The target was a DUF1801 domain-containing protein from an unclassified Rubrivirga, possibly a single domain of it. The site spanned several strands and their loops, mixing hydrophobic, polar and charged side chains.

Target sequence: MVLALREAAEDAIPDAPQAVEYGALCFLKGKRASVGIAPYTNHVSLIFDRGAEMEDPAGVLEGTGALRRHITIRDKSEIAGLPVEEYVGEGYRLE

The starting design was an 88-residue minibinder that met this surface mainly through its second helix.

Starting binder: MSEEEKEKLKKKLLKIIDEFIAEIDEIIKKIGEEDEKVNRARFIGILIANRVETGEEELTVEVAKDIVEFLNKKLEYARKVLREKEAQ

Predicted starting complex, target first:
């Protein structure tokens, strides 16, 4: 799952540097992280630090923070049906 | 702990983490985005919140206290940076 999400993010924001922080793969804009891929035992979270400001036409954003949102992905097959590139591009643009 | 008590602890901890993120954001508005440690602290808070909210490990009072202590140290650093900037 992580590699497939990383590839989709790289397609959406090919110039973004990457770093690992607190066990998550992060895509950077300047000195800020904007998008994170956080793996867990049975799922992966695709994390947007300003997700509340994003358009969510597919209605897939989850979360309870003022700004932070995420998408929960439980199986690799779900990625094809999710708007990963569109959401990653938008989340990165908002930084 | 009962399931109800675990959920209450989780919600309380998430509120504390989100307050941390909000204060870091207010500090960044005042000092700008140049301090790497302050920017890193902000995103670490977001990652910890995601782990608490969606993570598969059981949350205990001891773990929650460790998280709060860890975040408080990062907040102290950010507040110091703000004080130094305001003293200029």
């Amino acid at each position: 799952m992580v590699l497939a999400l990383r590839e989709a993010a790289e397609d959406a924001i090919p110039d973004a540097p990457q770093a690992v922080e607190y066990g998550a793969l992060c895509f950077l804009k300047g000195k800020r992280a904007s998008v994170g891929i956080a793996p867990y035992t049975n799922h992966v979270s695709l994390i947007f630090d300003r997700g509340a400001e994003m358009e969510d036409p597919a209605g897939v954003l989850e979360g309870t923070g003022a700004l932070r949102r995420h998408i929960t992905i439980r199986d690799k097959s779900e990625i094809a049906g999710l708007p990963v590139e569109e959401y990653v591009g938008e989340g990165y643009r908002l930084e | 702990m009962s399931e109800e008590e675990k959920e209450k602890l989780k919600k309380k901890l998430l509120k504390i983490i989100d307050e941390f993120i909000a204060e870091i954001d207010e500090i960044i508005k005042k000092i700008g985005e140049e301090d790497e440690k302050v920017n890193r602290a902000r995103f670490i808070g977001i990652l910890i919140a995601n782990r608490v909210e969606t993570g598969e490990e059981e949350l205990t009072v001891e773990v929650a206290k460790d998280i709060v202590e860890f975040l408080n140290k990062k907040l102290e650093y950010a507040r110091k940076v703000l004080r130094e900037k305001e003293a200029q």

Nothing was measured in the lab; every structure and outcome here was computed. Substitutions always refer to the binder.

The first variant combined F43Y and N50E, and in silico its affinity declined sharply relative to the starting design. On helix 2, Y43 still packed against target C26 and A33 and hydrogen-bonded to the G36 backbone, but left S34 and D49. Binder N50 had hydrogen-bonded to target Y40 and S45, whereas glutamate kept only the S45 bond. Either substitution could have been responsible.

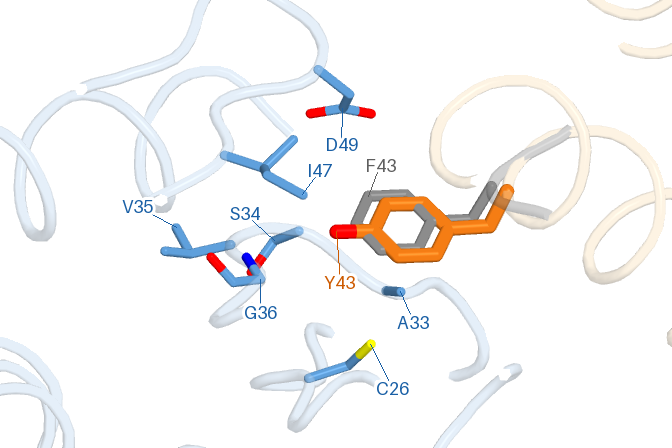
F43Y near target C26, A33, G36 and D49, with the old side chain gray, the new one orange and target residues blue. Throughout, dashed lines are the polar contacts of just the one model drawn; the description keeps to bonds found in a majority of the models.

With E34H, the running best was predicted to be outperformed as a binder. The glutamate, in the loop before helix 2, had made a backbone hydrogen bond to target K31, which histidine only grazed. Binder E33 also lost its salt bridge to target R32, so the contacts did not explain the gain. E34H was carried forward.

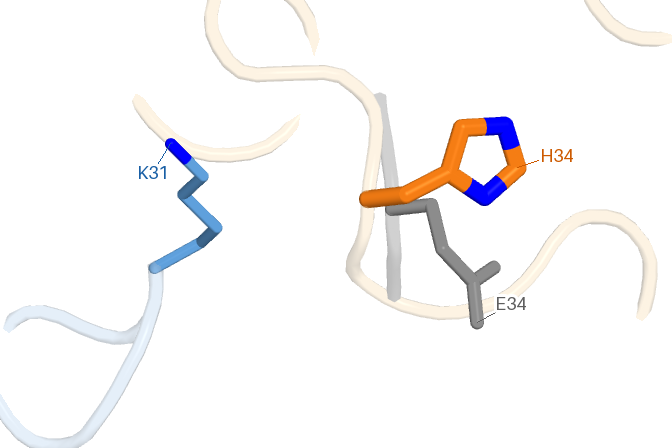
E34H beside target K31.

The variant with L47Y and E56S fell far short of the running best in modelled binding. Binder L47 had lain against target E21, Y22 and A24; the larger tyrosine left E21, reached A38 and Y40, and hydrogen-bonded to the Y22 backbone. In the loop after helix 2, serine gave up the hydrogen bonds E56 had made to target N42 and H43. Poor fit or lost polar contacts could have been the cause.

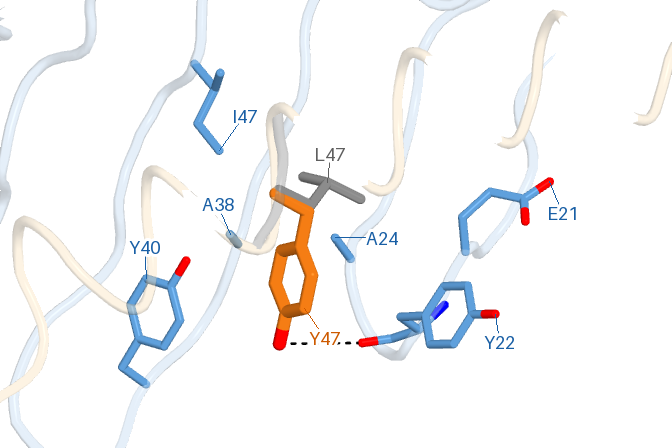
L47Y among target E21, Y22, A24, A38 and Y40.

After D18N, E33N and L47I, predicted binding deteriorated greatly. On helix 1, N18 reduced a salt bridge with target R68 to a hydrogen bond, while position 33 remained peripheral. The beta-branched isoleucine kept target Y22 and A24 but lost E21. The costs could not be separated.

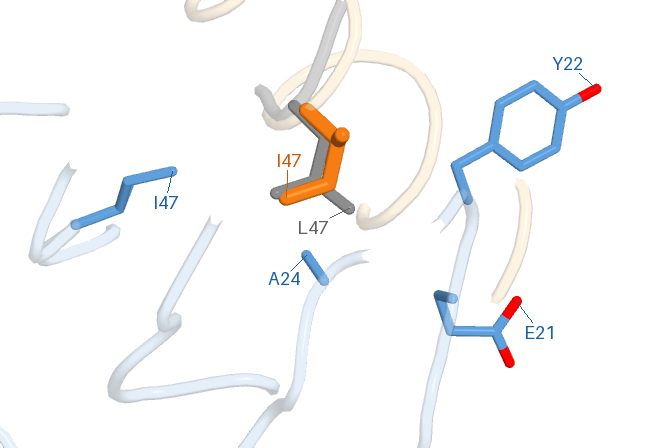
L47I with target E21, Y22, A24 and I47.

In silico, the affinity of the N50E variant dropped far below the running best. Glutamate still packed on target I47 but exchanged the hydrogen bonds to Y40 and S45 for one to H70. Asparagine's short, neutral amide can both donate and accept, and probably suited those two hydroxyls better than a longer carboxylate.

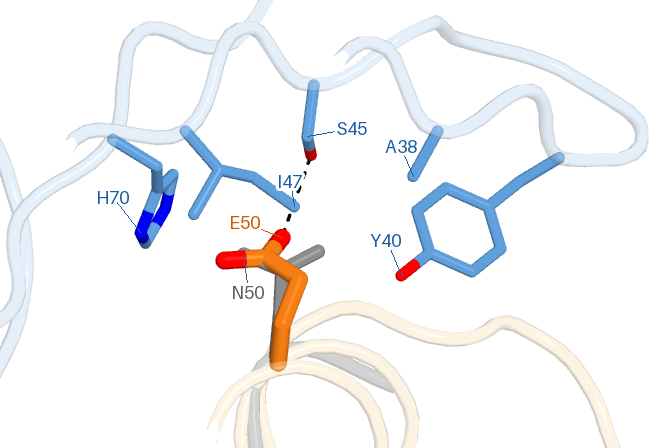
N50E among target Y40, S45, I47 and H70.

Against L14Y with H34E, the running best was predicted to remain much the better binder. On helix 1, L14 had only brushed target R68, whereas tyrosine hydrogen-bonded to it and to the G65 backbone. Position 34 stayed at the margin of target K31. Undoing the earlier histidine may have contributed, and binder R40 lost its salt bridge to target E21.

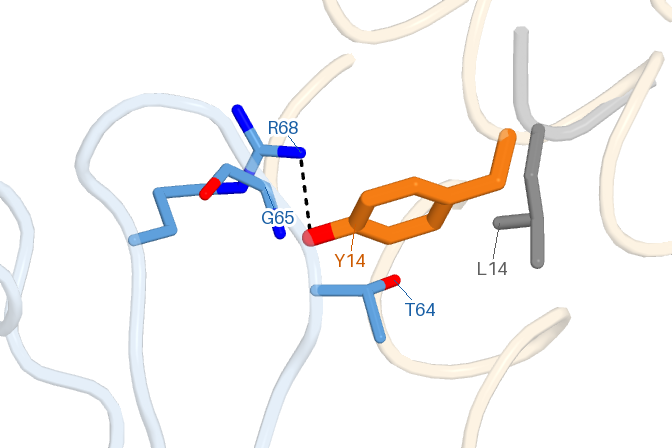
L14Y near target T64, G65 and R68.

The variant carrying N39A, N50F and E56N underperformed the running best by a wide margin in predicted binding. It could not be placed reliably on the target, so its contacts were unknown. Binder N39 had touched target K31, E56 had bonded to N42 and H43, and a phenylalanine at 50 had no way to reproduce the amide's hydrogen bonds.

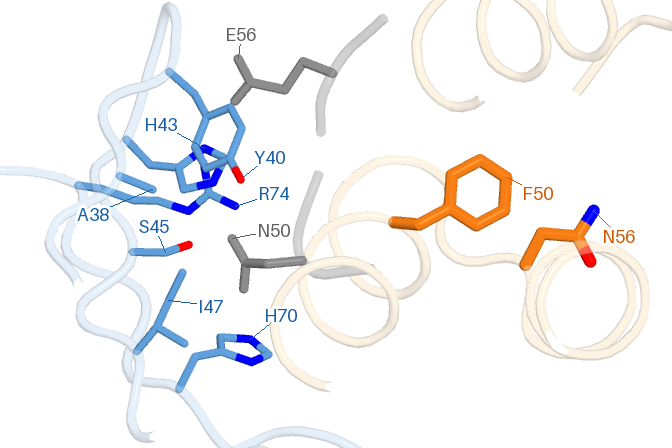
E56N and N50F laid onto the earlier design's pose, near target Y40, H43, S45 and I47.

Following F43R and G55N, computed binding improved. The phenylalanine had packed on target C26, A33, G36 and D49. Arginine lay along L28, R32 and A33, formed a salt bridge with E21 and hydrogen-bonded to the G30 and K31 backbones. Binder D25 also gained a salt bridge to target K31. N55 made no lasting contact, so arginine seemed the likelier contributor, though it was not tested alone. Both were carried forward.

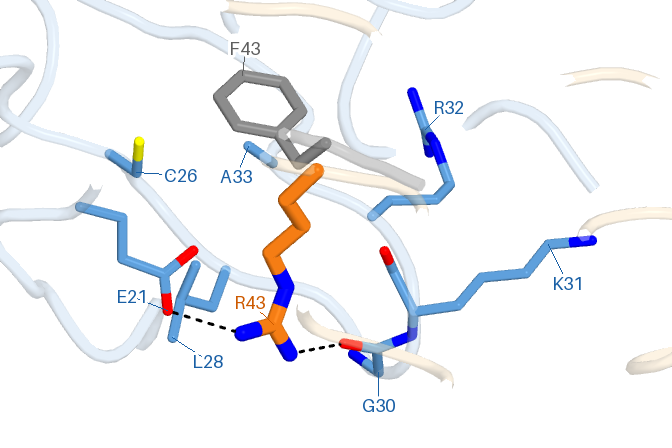
F43R among target E21, L28, G30, K31, R32 and A33.

With I44A, A49G and F70L, in silico affinity declined steeply relative to the running best. No reliable complex emerged. Of the three binder residues, only A49 had been in steady contact, against target R68; I44 on helix 2 and F70 on helix 3 may have mattered through the binder's own packing.

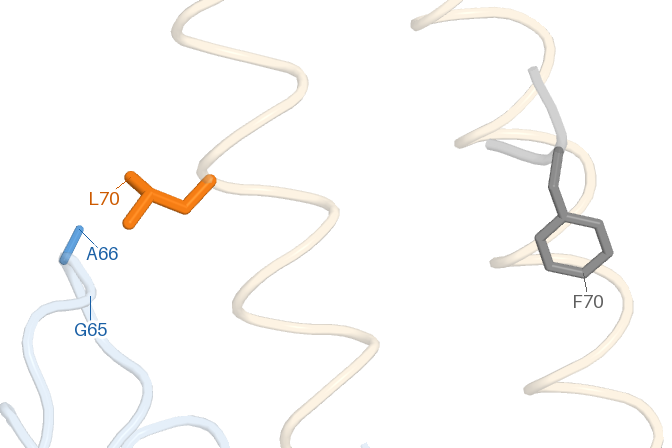
F70L laid onto the earlier design's pose, with target G65 and A66.

Faced with D35N, A49G and F70L, the running best was expected to stay by far the better binder. The placement was again uncertain. Binder D35, a loop residue, had held no persistent contact with the target, so the interface offered little explanation.

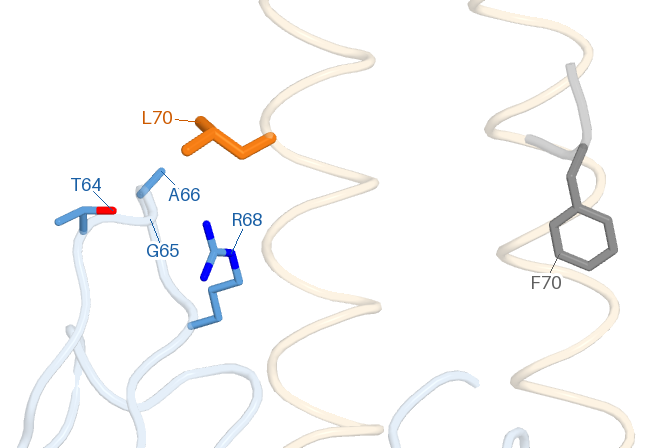
F70L laid onto the earlier design's pose, with target T64, G65, A66 and R68.

The I44A and A49G variant's modelled binding badly underperformed the running best, also without a dependable pose. Both substitutions trimmed helix 2, and glycine generally makes helices less stable. A49G was common to these three variants, but it had never appeared alone and could not be assigned the blame.

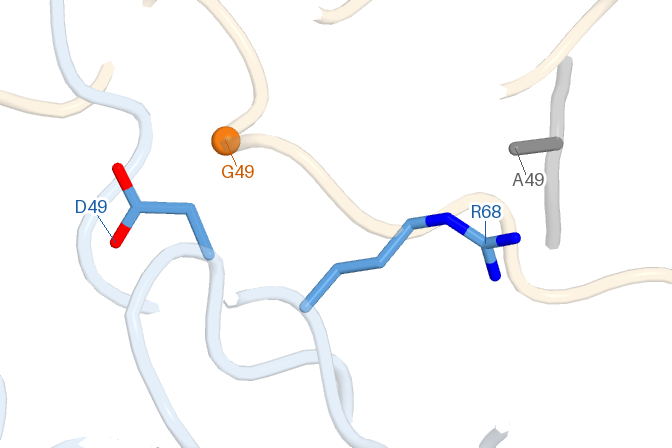
A49G laid onto the earlier design's pose, near target D49 and R68.

Predicted binding after L14Q and N50T deteriorated markedly. Q14 lost only a glancing contact with target R68. Threonine packed on target I47 and H70 but bonded to neither Y40 nor S45, and binder T54 lost a hydrogen bond to target H43. This was consistent with a need for asparagine at 50, though it did not isolate it.

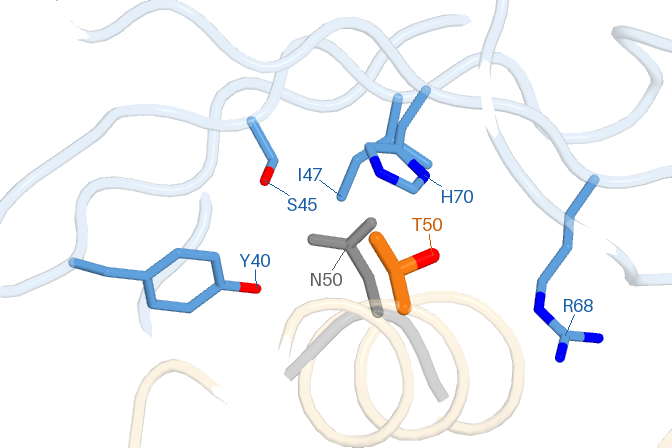
N50T among target Y40, S45, I47 and H70.

In silico, the affinity of the variant with F20Y, A49G and F70L improved over the running best. Neither Y20, on helix 1, nor L70 held contact with the target, and G49 drew away from target R68. Binder D18 traded its R68 salt bridge for packing on target G65 and A66 and a hydrogen bond to the A66 backbone. Perhaps helix 1 had settled differently; no single substitution could be credited, but A49G and F70L were evidently tolerated in this company. All three were carried forward.

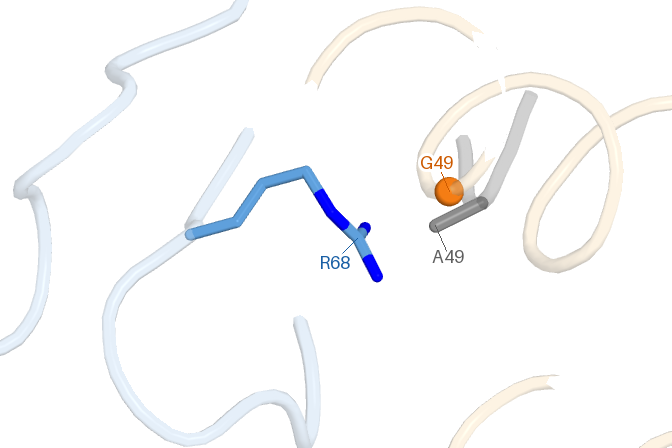
A49G beside target R68.

When N50E was tried on this background, the running best was predicted to remain the better binder. The loss was clear, though smaller than before. Glutamate kept the hydrogen bond to target S45 but lost the one to Y40, as did the backbone of binder R51, suggesting that bonding to Y40 mattered.

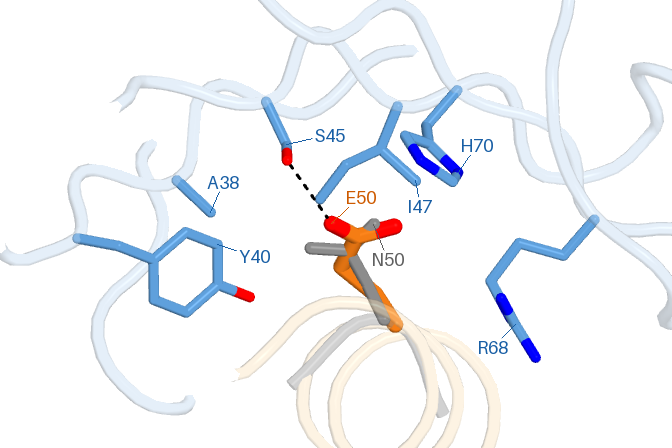
N50E among target Y40, S45, I47 and H70.

The variant with R43D, I44L and E56Q lagged far behind the running best in computed binding. Aspartate put a negative charge beside target E21, where arginine had formed a salt bridge, and lost the packing on L28, K31 and R32. L44 gained packing on target Y22, while Q56 exchanged a hydrogen bond to N42 and a salt bridge to R74 for contact with Y40. Repulsion was a plausible cause, but not the only candidate.

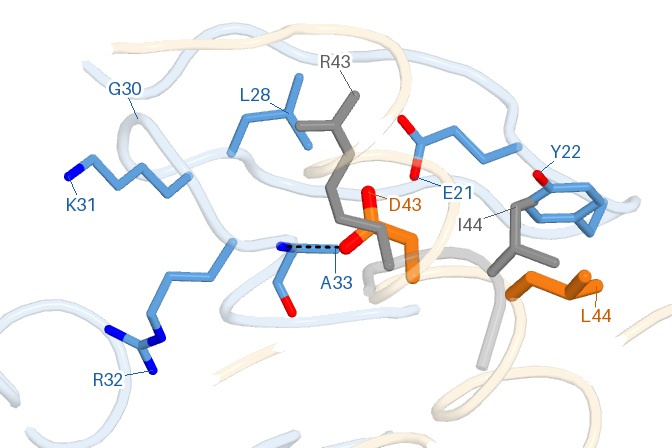
R43D and I44L near target E21, Y22, L28, K31 and A33.

After R51V, modelled binding deteriorated severely. Valine still touched target Y40, but the backbone hydrogen bond to it disappeared, along with that from binder T54 to target H43. A short, beta-branched residue, less comfortable in a helix, may have unsettled the end of helix 2.

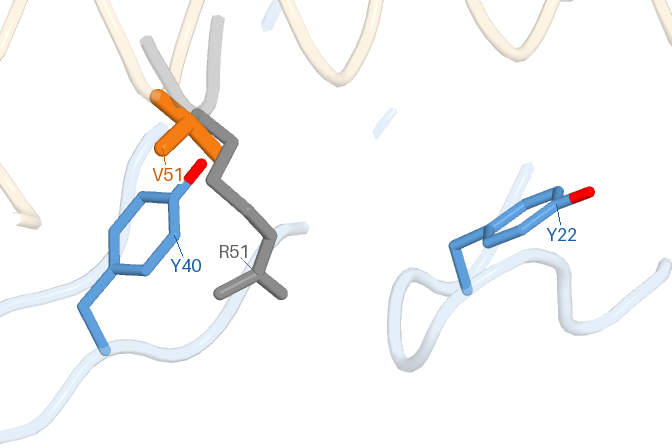
R51V beside target Y22 and Y40.

With R43F and T54Q, in silico affinity was on par with the running best. Phenylalanine packed on the same target residues as arginine but lacked its E21 salt bridge and G30 hydrogen bond; binder R40 paired with E21 instead. Q54 kept bonds to target H43 and S45 and added ones to H70 and T72. The substitutions may have offset each other or both been neutral, and neither was kept.

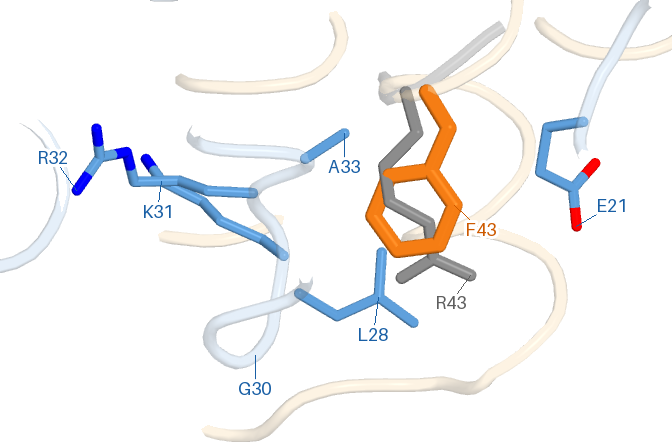
R43F among target E21, L28, G30, K31, R32 and A33.

The best design overall carried F20Y, E34H, F43R, A49G, G55N and F70L. It was predicted to bind far better than the start, with a confidently modelled interface.

Final binder: MSEEEKEKLKKKLLKIIDEYIAEIDEIIKKIGEHDEKVNRARRIGILIGNRVETNEEELTVEVAKDIVELLNKKLEYARKVLREKEAQ

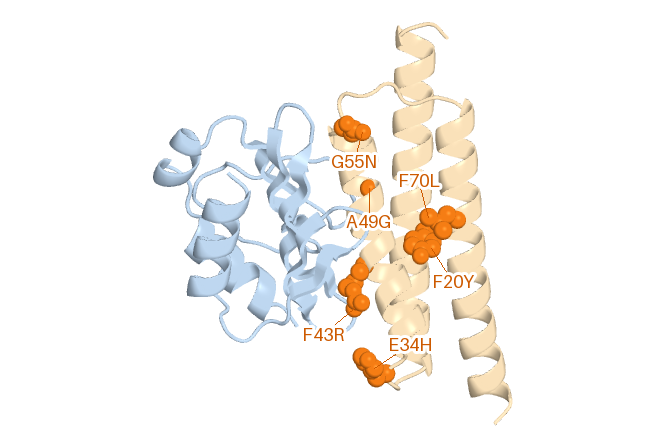
The final complex, with the target pale blue, the binder pale orange and side chains that differ from the start as orange spheres.

For this target, the predictions favored an interface carried by helix 2. The firmest preferences were asparagine at binder position 50, bonding to target Y40 and S45, and arginine at 51, lying against Y40. Position 43 suited a large side chain covering target L28 and A33: arginine, which also paired with E21, or phenylalanine when accompanied by Q54. Leucine at 47 fitted against target E21, Y22 and A24, and a polar threonine or glutamine at 54 reached H43 and S45. Binder acids met the basic residues around the site, D25 with target K31, E53 with R68 and E56 with R74. Histidine at 34 helped for reasons the contacts did not reveal.

The predictions argued most directly against glutamate at 50 and valine at 51. Less certainly, since they came only in combinations, they disfavored other replacements at 50, an acid at 43, tyrosine or isoleucine at 47, and removing the charge at 56.